# Substitutions in an antibody Fv against a bacterial helix-turn-helix domain protein

The target was a bacterial helix-turn-helix domain protein: MLNEALRLMRVFHDMKQKELAEKLGISKSHLSEIESGKKVPTLALLNRYSEVFGIPVSSIMFFSENLNSGVKIEKARTFVSSKILALMKFIAERSGHTHAE

The starting Fv, numbered sequentially along each chain, was: VH: QVQLVQSGAEVKKPGASVKVSCKAFGYTFINHDIHWVRQAPGQGLEWVGWISIRRDFTRYAQKFQGRVTMTRDTSISTAYMELSRLRSDDTAVYYCARDGPGDLDPLDSWGQGTMVTVSS VL: DIQMTQSPSSVSASVGDRVTIACQASQYISNDLNWYQQRPGKAPQLLIYAASNLHSGVPSRFSGSGSGTDFTLTINSLQPEDFATYYCQQDEDLILTFGGGTKLEIK

This is the structural model for those sequences.
Amino acid sequence: MLNEALRLMRVFHDMKQKELAEKLGISKSHLSEIESGKKVPTLALLNRYSEVFGIPVSSIMFFSENLNSGVKIEKARTFVSSKILALMKFIAERSGHTHAE
Amino acid sequence: QVQLVQSGAEVKKPGASVKVSCKAFGYTFINHDIHWVRQAPGQGLEWVGWISIRRDFTRYAQKFQGRVTMTRDTSISTAYMELSRLRSDDTAVYYCARDGPGDLDPLDSWGQGTMVTVSS
Amino acid sequence: DIQMTQSPSSVSASVGDRVTIACQASQYISNDLNWYQQRPGKAPQLLIYAASNLHSGVPSRFSGSGSGTDFTLTINSLQPEDFATYYCQQDEDLILTFGGGTKLEIK
């Protein structure tokens, strides 16, 4: 779930894996392993994601935990970044496309 | 189906500039990025740089930094590479190439190449 | 930058032979390695991506293997159209680098 959330954050911002890896200070292959779920990111790396995207780690974790659950956006709006709410709304509106590649 | 068509051969004097065009056909131009790769006569392939078509963001090989500019015009699906302060060792065929879709991004389509000759 | 070393720089072979071409990266690149074929006077063409996946339309006599730093392109049962130059290219870094090429010539 965290791997899926992190991948969707990147894809929504139109970044290639190589671009994001450079911004995070890691290799493309390390990023690929994180996004596939083969490796779990450290808290330090999650803080780098927060810096790159301007999304608090708490909002990233909320998105991760609620990615496929159908959580109502109104309940989330006071606790999460507007960028995550926009991403969740985008996913909800495209109901036939629940998984991006 | 997918095709990249480049502008014609150029003959330039040292110190001049050249601008090569690369027109894309058969795909949605902003969904793929463009790389420029050159090949001097009898030599191997050398990466010059890359442009993100969607984001209009560039990265250049260090040896070309300050002499190369990559741009695009999305209204005509065309990418450009301009190389300034030409010298004789810039004589090469310049290729544009498209990266692949998604997270697998090899250079899956190449233009026919543009010969640039720099001679005194 | 990630340096790519190809060997041999040239090889002579006959139609029907099995040929292997090696490529080594200066650092770990996982399977982020592509192979290109360039026939004389033509643009390069993608042959193999992600170390081992054949690009659409590439004959099954071509295969790629390896991961990490050591990679191999294999051509089984060489055909006349396979006499070309072959390049590896790493796709791990935003800055791309190519191997020096391996010229495959008819014996």
């Amino acid at each position: 779930m965290l791997n899926e959330a992190l991948r969707l954050m990147r894809v929504f911002h139109d970044m290639k894996q190589k671009e994001l890896a450079e911004k995070l200070g890691i290799s493309k292959s390390h990023l690929s392993e994180i996004e596939s779920g083969k490796k779990v990111p450290t808290l330090a790396l999650l803080n780098r994601y927060s810096e790159v995207f301007g999304i608090p780690v708490s909002s990233i974790m909320f998105f991760s935990e609620n990615l496929n659950s159908g959580v109502k956006i109104e309940k989330a709006r006071t606790f999460v970044s507007s960028k995550i709410l926009a991403l969740m709304k985008f996913i909800a509106e495209r109901s036939g496309h629940t998984h991006a590649e | 189906q997918v095709q990249l068509v480049q502008s014609g051969a150029e003959v330039k004097k040292p110190g001049a500039s050249v601008k090569v065009s690369c027109k894309a056909f058969g795909y949605t131009f902003i969904n793929h990025d463009i790389h420029w790769v050159r090949q001097a006569p009898g030599q191997g392939l050398e990466w010059v740089g890359w442009i993100s078509i969607r984001r209009d963001f560039t990265r250049y090989a260090q040896k070309f930094q300050g002499r190369v500019t990559m741009t695009r015009d999305t209204s005509i699906s065309t990418a450009y590479m301009e190389l300034s302060r030409l010298r004789s060792d810039d004589t090469a065929v310049y290729y544009c190439a498209r990266d692949g879709p998604g997270d697998l991004d090899p250079l899956d389509s190449w233009g026919q190449g543009t010969m640039v000759t720099v001679s005194s | 930058d990630i340096q790519m070393t190809q060997s041999p720089s040239s090889v002579s072979a006959s139609v029907g032979d099995r040929v292997t071409i090696a490529c080594q990266a200066s650092q770990y690149i996982s399977n982020d390695l592509n192979w290109y074929q360039q026939r004389p006077g033509k643009a390069p063409q993608l042959l193999i991506y992600a170390a081992s996946n054949l690009h659409s339309g590439v004959p099954s006599r071509f295969s790629g293997s390896g991961s990490g730093t050591d990679f191999t392109l294999t051509i089984n049962s060489l055909q006349p159209e396979d006499f070309a130059t072959y390049y590896c290219q790493q796709d791990e870094d935003l800055i791309l680098t190519f191997g020096g090429g391996t010229k495959l010539e008819i014996k």

Every structure and every effect on binding described here was predicted by computation rather than measured.

## 1. Light L94I

Light L94I, in CDR-L3, came out level with the starting sequence in the prediction and was not kept. Leu94 had rested against target Lys18, whereas Ile94 lay against target Glu19 and Glu22, and heavy Trp50 lost its contact with Glu19. The isomer apparently traded one set of contacts for another of similar value.

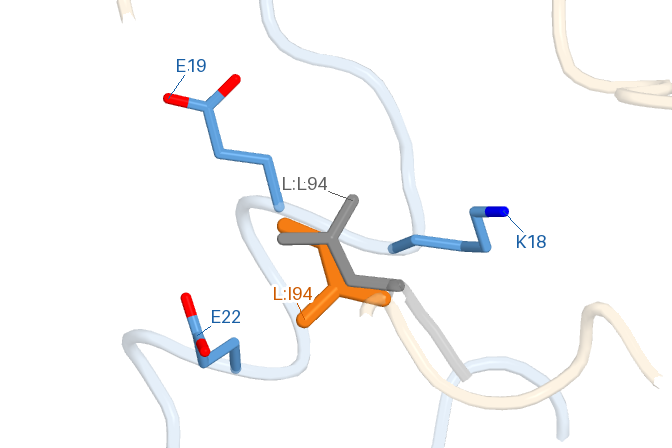
Light L94I with target Lys18, Glu19 and Glu22, showing the old side chain in gray, the new one in orange and the target residues in blue. The close-ups each come from a single predicted structure, whose polar contacts are dashed; the description keeps to bonds found in a majority of the models.

## 2. Light L94Y

With light L94Y, the design came out behind in the prediction. Tyr94 could not be placed reliably, so the fate of leucine's contact with target Lys18 was unclear. Since isoleucine had been tolerated, the larger aromatic ring may have been a poor fit.

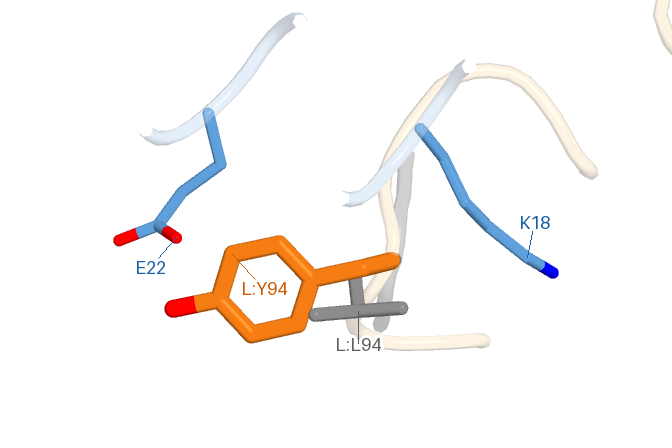
Light L94Y with target Lys18 and Glu22.

## 3. Light E92T

Light E92T, also in CDR-L3, fell behind the parent sequence in the prediction. Glu92 had hydrogen-bonded to target Ser27 and Ser29, including the Ser29 backbone, and lain against target Lys28 and Ser29. The variant's pose was uncertain, but a short, neutral threonine probably could not replace a far-reaching carboxylate.

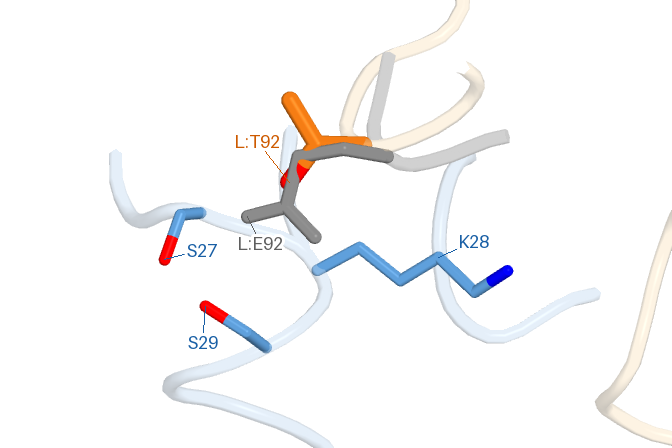
Light E92T with target Ser27, Lys28 and Ser29.

## 4. Heavy R55S and light E92D

This step combined heavy R55S, in CDR-H2, with light E92D and came out behind in the prediction. Heavy Arg55 had formed a salt bridge with target Glu19, though close to the like charge of target Lys23. Serine removed that charge, while aspartate shortened the acid facing target Ser27 and Ser29. No dependable pose emerged, and either substitution could have been responsible.

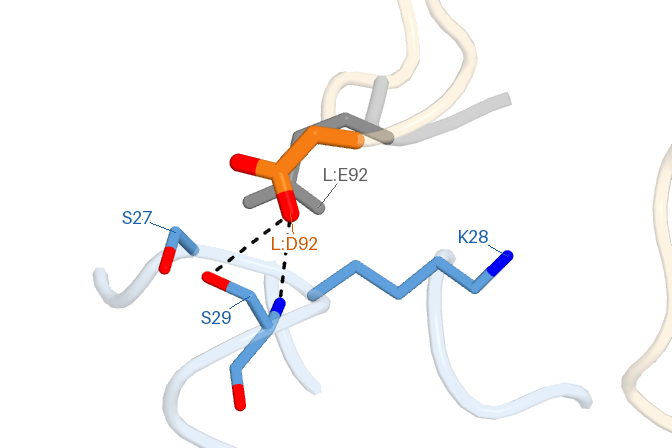
Light E92D with target Ser27, Lys28 and Ser29.

## 5. Light S30N

Light S30N, in CDR-L1, made no appreciable difference to the prediction and was not retained. Ser30 had only grazed target Ser29, so exchanging small polar residues probably put little at stake. The placement of Asn30 remained uncertain.

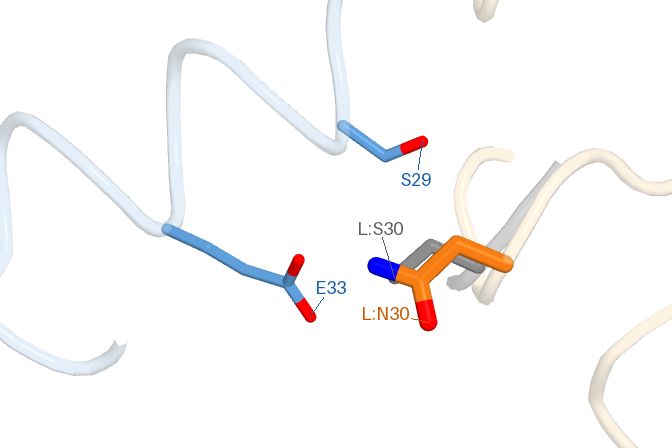
Light S30N with target Ser29 and Glu33.

## 6. Heavy D33E

The prediction put heavy D33E, in CDR-H1, about even with the parent sequence, which stayed unchanged. Asp33 had packed against target Lys16 and formed a salt bridge with it. Keeping the negative charge may have been enough, although the model was too uncertain to show whether the bridge survived.

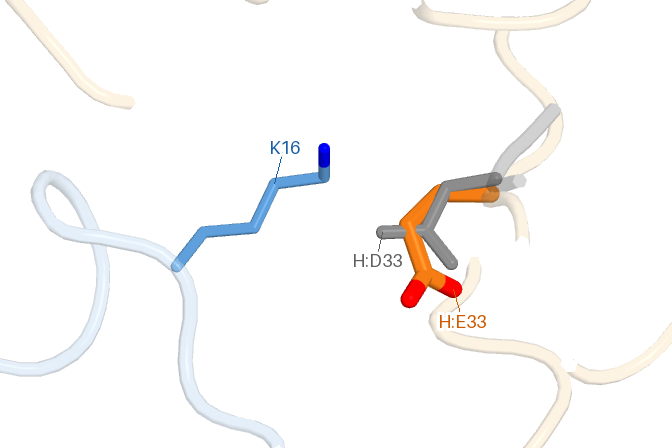
Heavy D33E with target Lys16.

## 7. Light E92N

Light E92N came out behind in the prediction. Asparagine can form hydrogen bonds, but no reliable pose showed it taking over those to target Ser27 and Ser29. Like threonine and aspartate, it is shorter than glutamate, which suggested that reach mattered here, perhaps together with charge.

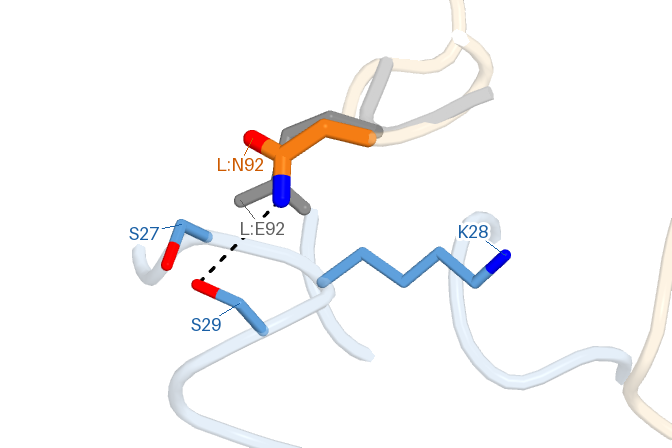
Light E92N with target Ser27, Lys28 and Ser29.

## 8. Light D32Y

Light D32Y, in CDR-L1, came out ahead in the prediction and entered the parent sequence. Asp32 had packed against target Lys28 and paired with its charge. Tyr32 gave up the salt bridge but covered target Lys28 and Ser29 and hydrogen-bonded to target Ser32.

Elsewhere, heavy Gly100 gained a backbone hydrogen bond to target Lys16, and light Asp91 lost its salt bridge to target Lys18. A broad ring with a polar tip seemed to suit this surface better than a small acid, plausibly because lysine offers a hydrocarbon stem as well as a charge.

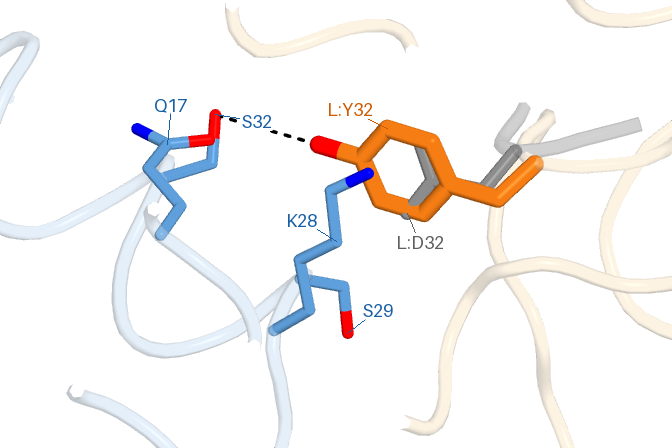
Light D32Y with target Gln17, Lys28, Ser29 and Ser32.

## 9. Light L94I and light I95P

Together, light L94I and I95P in CDR-L3 came out far ahead in the prediction, and both were carried forward. Light position 94 shifted its packing from target Lys18 to Glu22, while position 95 made no lasting target contact before or after. Target Lys18 gained packing and a salt bridge from heavy Asp33, plus a hydrogen bond from heavy His35.

In exchange, heavy Arg54 lost its salt bridge to target Asp14, heavy Asp103 its backbone hydrogen bond to target Lys28, and heavy Asp105 its packing against target Lys16. Proline restricts the backbone and may have set the loop in a useful shape. L94I had been neutral in an earlier parent sequence, but I95P was never tested alone, so the gain belonged to the pair.

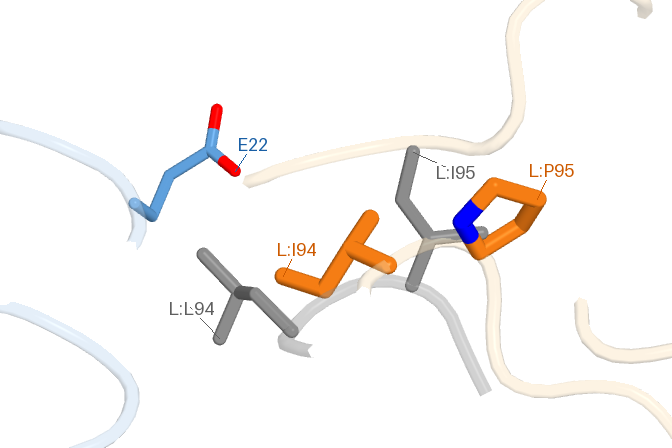
Light L94I and I95P with target Glu22, the old binder laid onto the new pose.

## 10. Heavy F57L

Heavy F57L, in CDR-H2, landed far behind the new parent sequence in the prediction. Phe57 had lain across Glu19, Glu22 and Lys23 on a target helix. The leucine variant had no trustworthy pose, but a flat ring probably covered those long side chains in a way that a smaller, branched group could not.

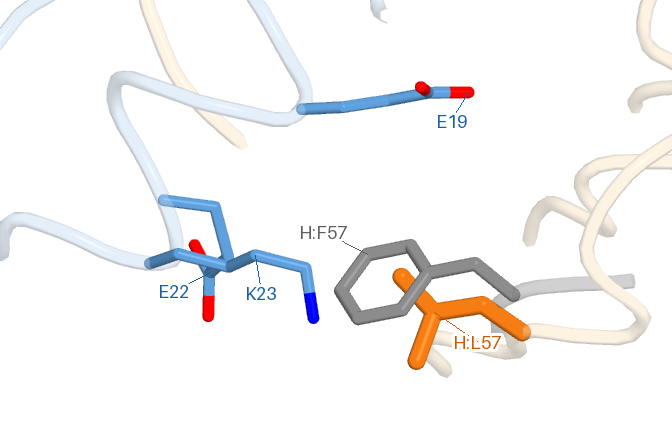
Heavy F57L with target Glu19, Glu22 and Lys23.

## 11. Heavy D33Y and light S30F

Pairing heavy D33Y with light S30F left the design behind in the prediction. Heavy Tyr33 packed against target Lys16 and Glu19, hydrogen-bonding to Glu19 and the Lys16 backbone, and light Phe30 made fuller contact with target Ser29. CDR-H3 also picked up contacts.

However, target Lys18 lost its salt bridge with heavy Asp33, its hydrogen bond with heavy His35 and its packing with heavy Asp105, which also stopped pairing with the charge of target Lys16. These losses probably outweighed the gains, though neither substitution was isolated.

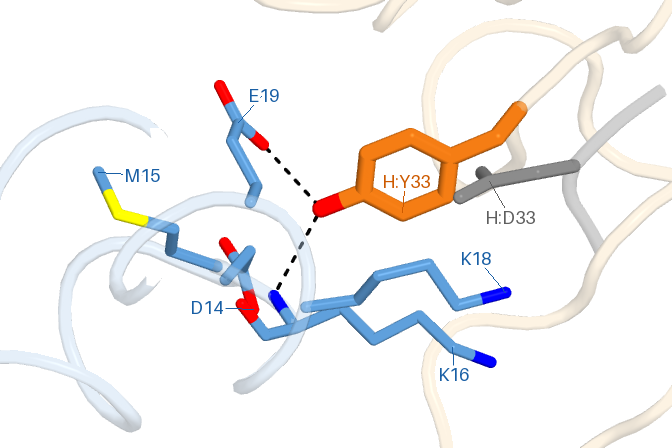
Heavy D33Y with target Asp14, Met15, Lys16, Lys18 and Glu19.

## 12. Light Y32R

Light Y32R came out behind in the prediction. Tyr32 had covered target Lys28 and Ser29. Arg32 still touched Lys28 and hydrogen-bonded to Ser29, but it brought a positive charge close to the lysine. Repulsion, along with loss of the ring, was a likely cost.

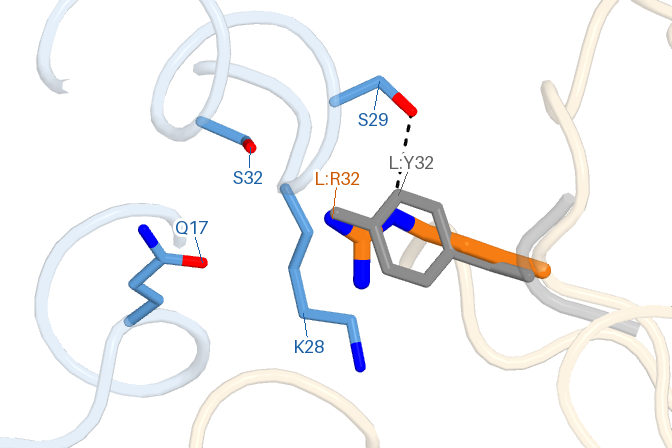
Light Y32R with target Gln17, Lys28, Ser29 and Ser32.

## 13. Heavy R54Y and light I94R

The prediction placed the combination of heavy R54Y, in CDR-H2, and light I94R far behind the parent sequence. Heavy Arg54 had rested on target Asp14, and light Ile94 on target Glu22. An arginine near Glu22 might have looked attractive, but the model settled on no clear pose, leaving the cause unresolved.

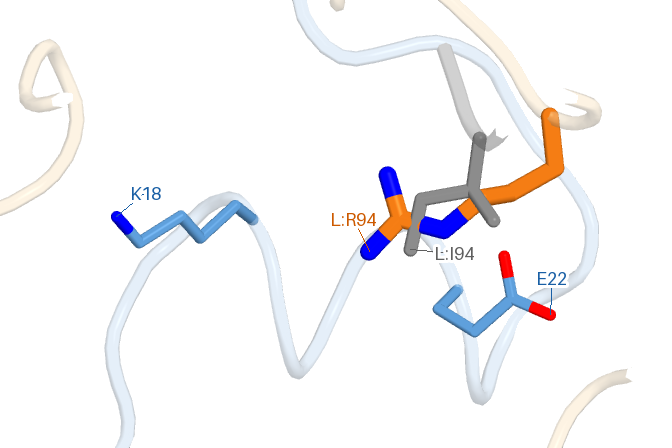
Light I94R with target Lys18 and Glu22.

## 14. Light D93K

Light D93K, in CDR-L3, came out ahead in the prediction and joined the parent sequence. Neither Asp93 nor Lys93 touched the target consistently, so direct contacts did not explain the result. The charge reversal may have altered the loop's shape or local electrostatics.

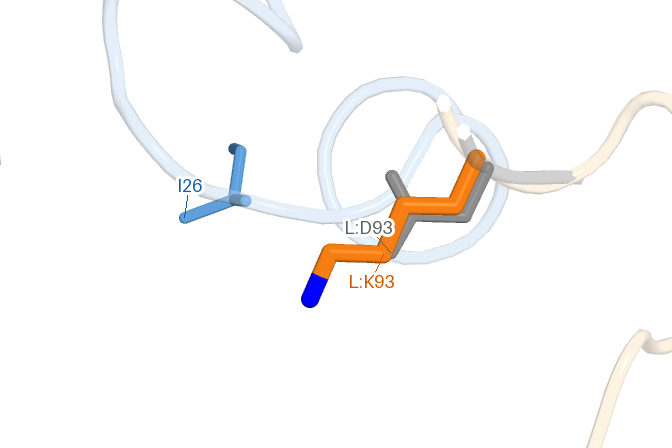
Light D93K with target Ile26.

## 15. Heavy R54Y

On its own, heavy R54Y finished behind in the prediction. Arg54 had packed against target Asp14, which Tyr54 only brushed. A flexible, positive side chain probably suited that acidic loop residue even without a salt bridge. The larger drop in step 13 hinted that light I94R had carried its own cost, although the parent sequences differed.

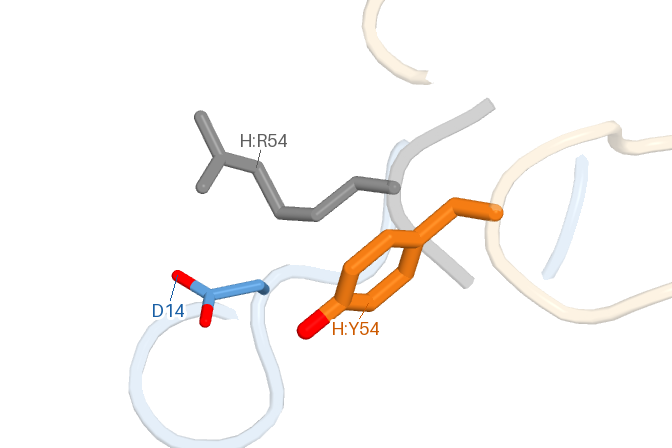
Heavy R54Y with target Asp14.

## 16. Heavy F57Y and heavy D103N

Heavy F57Y with heavy D103N, in CDR-H3, came out roughly level in the prediction, and neither was kept. Tyr57 preserved the ring's packing against target Glu19 and Lys23 and added a hydrogen bond to target Glu22. Asn103 stayed against target Gln17, hydrogen-bonded to that residue's backbone and made a backbone hydrogen bond to target Lys28. The extra bonds brought no net gain, perhaps because polar groups must give up water to form them.

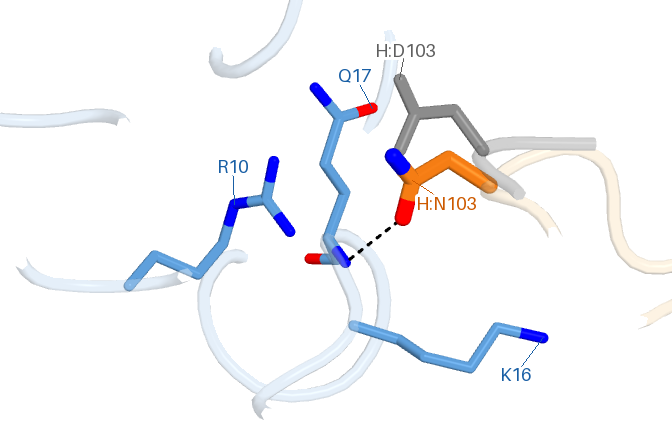
Heavy D103N with target Arg10, Lys16 and Gln17.

## 17. Light Y28H and light E92L

With light Y28H, in CDR-L1, and light E92L, the design fell far behind in the prediction. His28 lost only a marginal contact with target Ser29. Leu92 still touched Ser29 but lacked glutamate's hydrogen bonds along target Ser27 to Ser29, while heavy Phe57 gained contact with target Glu22. The missing bonds were the likelier cause, given steps 3 and 7, but the substitutions were not separated.

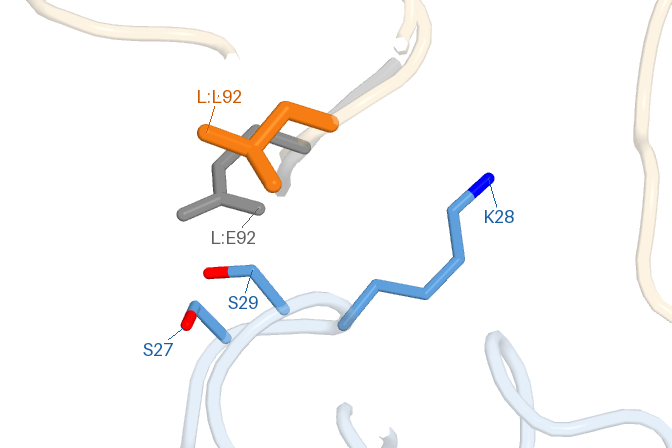
Light E92L with target Ser27, Lys28 and Ser29.

## 18. Heavy G102D and light P95A

Heavy G102D, in CDR-H3, together with light P95A came out far behind in the prediction. Heavy position 102 still only skimmed target Lys16, and light position 95 still had no regular target contact. Elsewhere, light Ile94 gained contact with target Lys18, heavy Phe57 left target Glu19, and heavy Asp105 lost its salt bridge to target Lys16. Replacing either a flexible glycine or a rigid proline could have reshaped a loop and disturbed its neighbors.

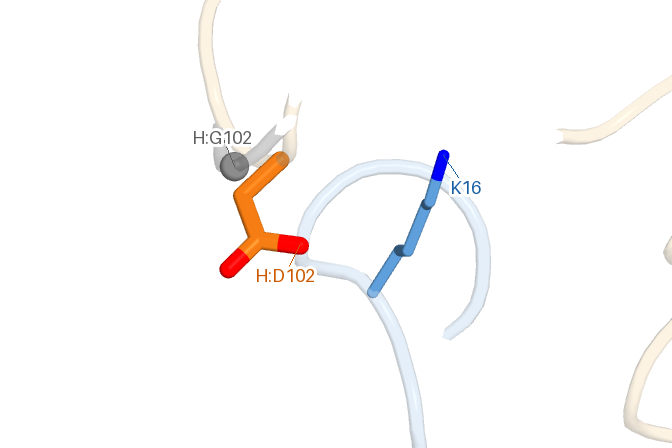
Heavy G102D with target Lys16.

## The resulting design

The best design was the parent sequence from step 14, which carried light D32Y, D93K, L94I and I95P and came out far ahead of the start in the prediction. Its interface was modelled with moderate confidence.

Its sequence was: VH: QVQLVQSGAEVKKPGASVKVSCKAFGYTFINHDIHWVRQAPGQGLEWVGWISIRRDFTRYAQKFQGRVTMTRDTSISTAYMELSRLRSDDTAVYYCARDGPGDLDPLDSWGQGTMVTVSS VL: DIQMTQSPSSVSASVGDRVTIACQASQYISNYLNWYQQRPGKAPQLLIYAASNLHSGVPSRFSGSGSGTDFTLTINSLQPEDFATYYCQQDEKIPLTFGGGTKLEIK

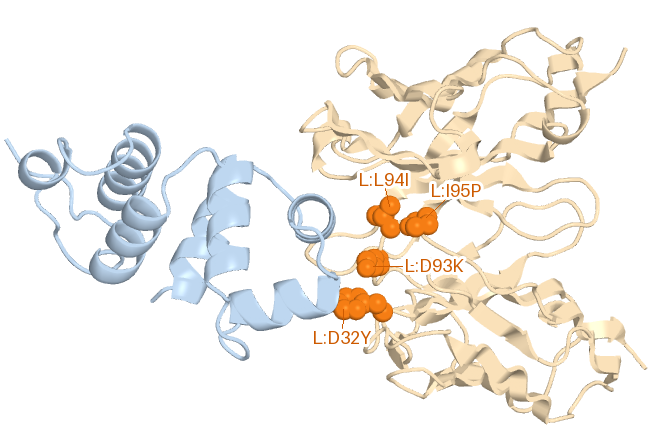
The whole final complex, with the target in pale blue, the binder in pale orange and the side chains that differ from the start as orange spheres.

## What the target wanted from a binder

The predictions favored acidic partners for the target's central lysines: heavy Asp33 for Lys18, heavy Asp99 for Lys16 and Lys18, heavy Asp105 for Lys16 and Lys28, and light Asp91 for Lys28. Of these, only heavy position 33 was varied, and it tolerated glutamate. Light position 92 favored glutamate itself for hydrogen bonding to target Ser27 and Ser29, and every variant lacking it fell behind.

Aromatic rings were favored at light 32, over target Lys28 and Ser29, and at heavy 57, over target Glu19 and Lys23. Heavy Arg54, Arg55 and Arg59 faced target Asp14, Glu19 and Glu22, respectively. In CDR-L3, the predictions preferred Ile94 together with Pro95, as well as Lys93, although the last two made no stable target contact.

The predictions argued against a positive charge at light 32, leucine at heavy 57, and tyrosine at heavy 54 or light 94. Combinations that stripped salt bridges from target Lys16 or Lys18 also fell behind, even when they added contacts elsewhere.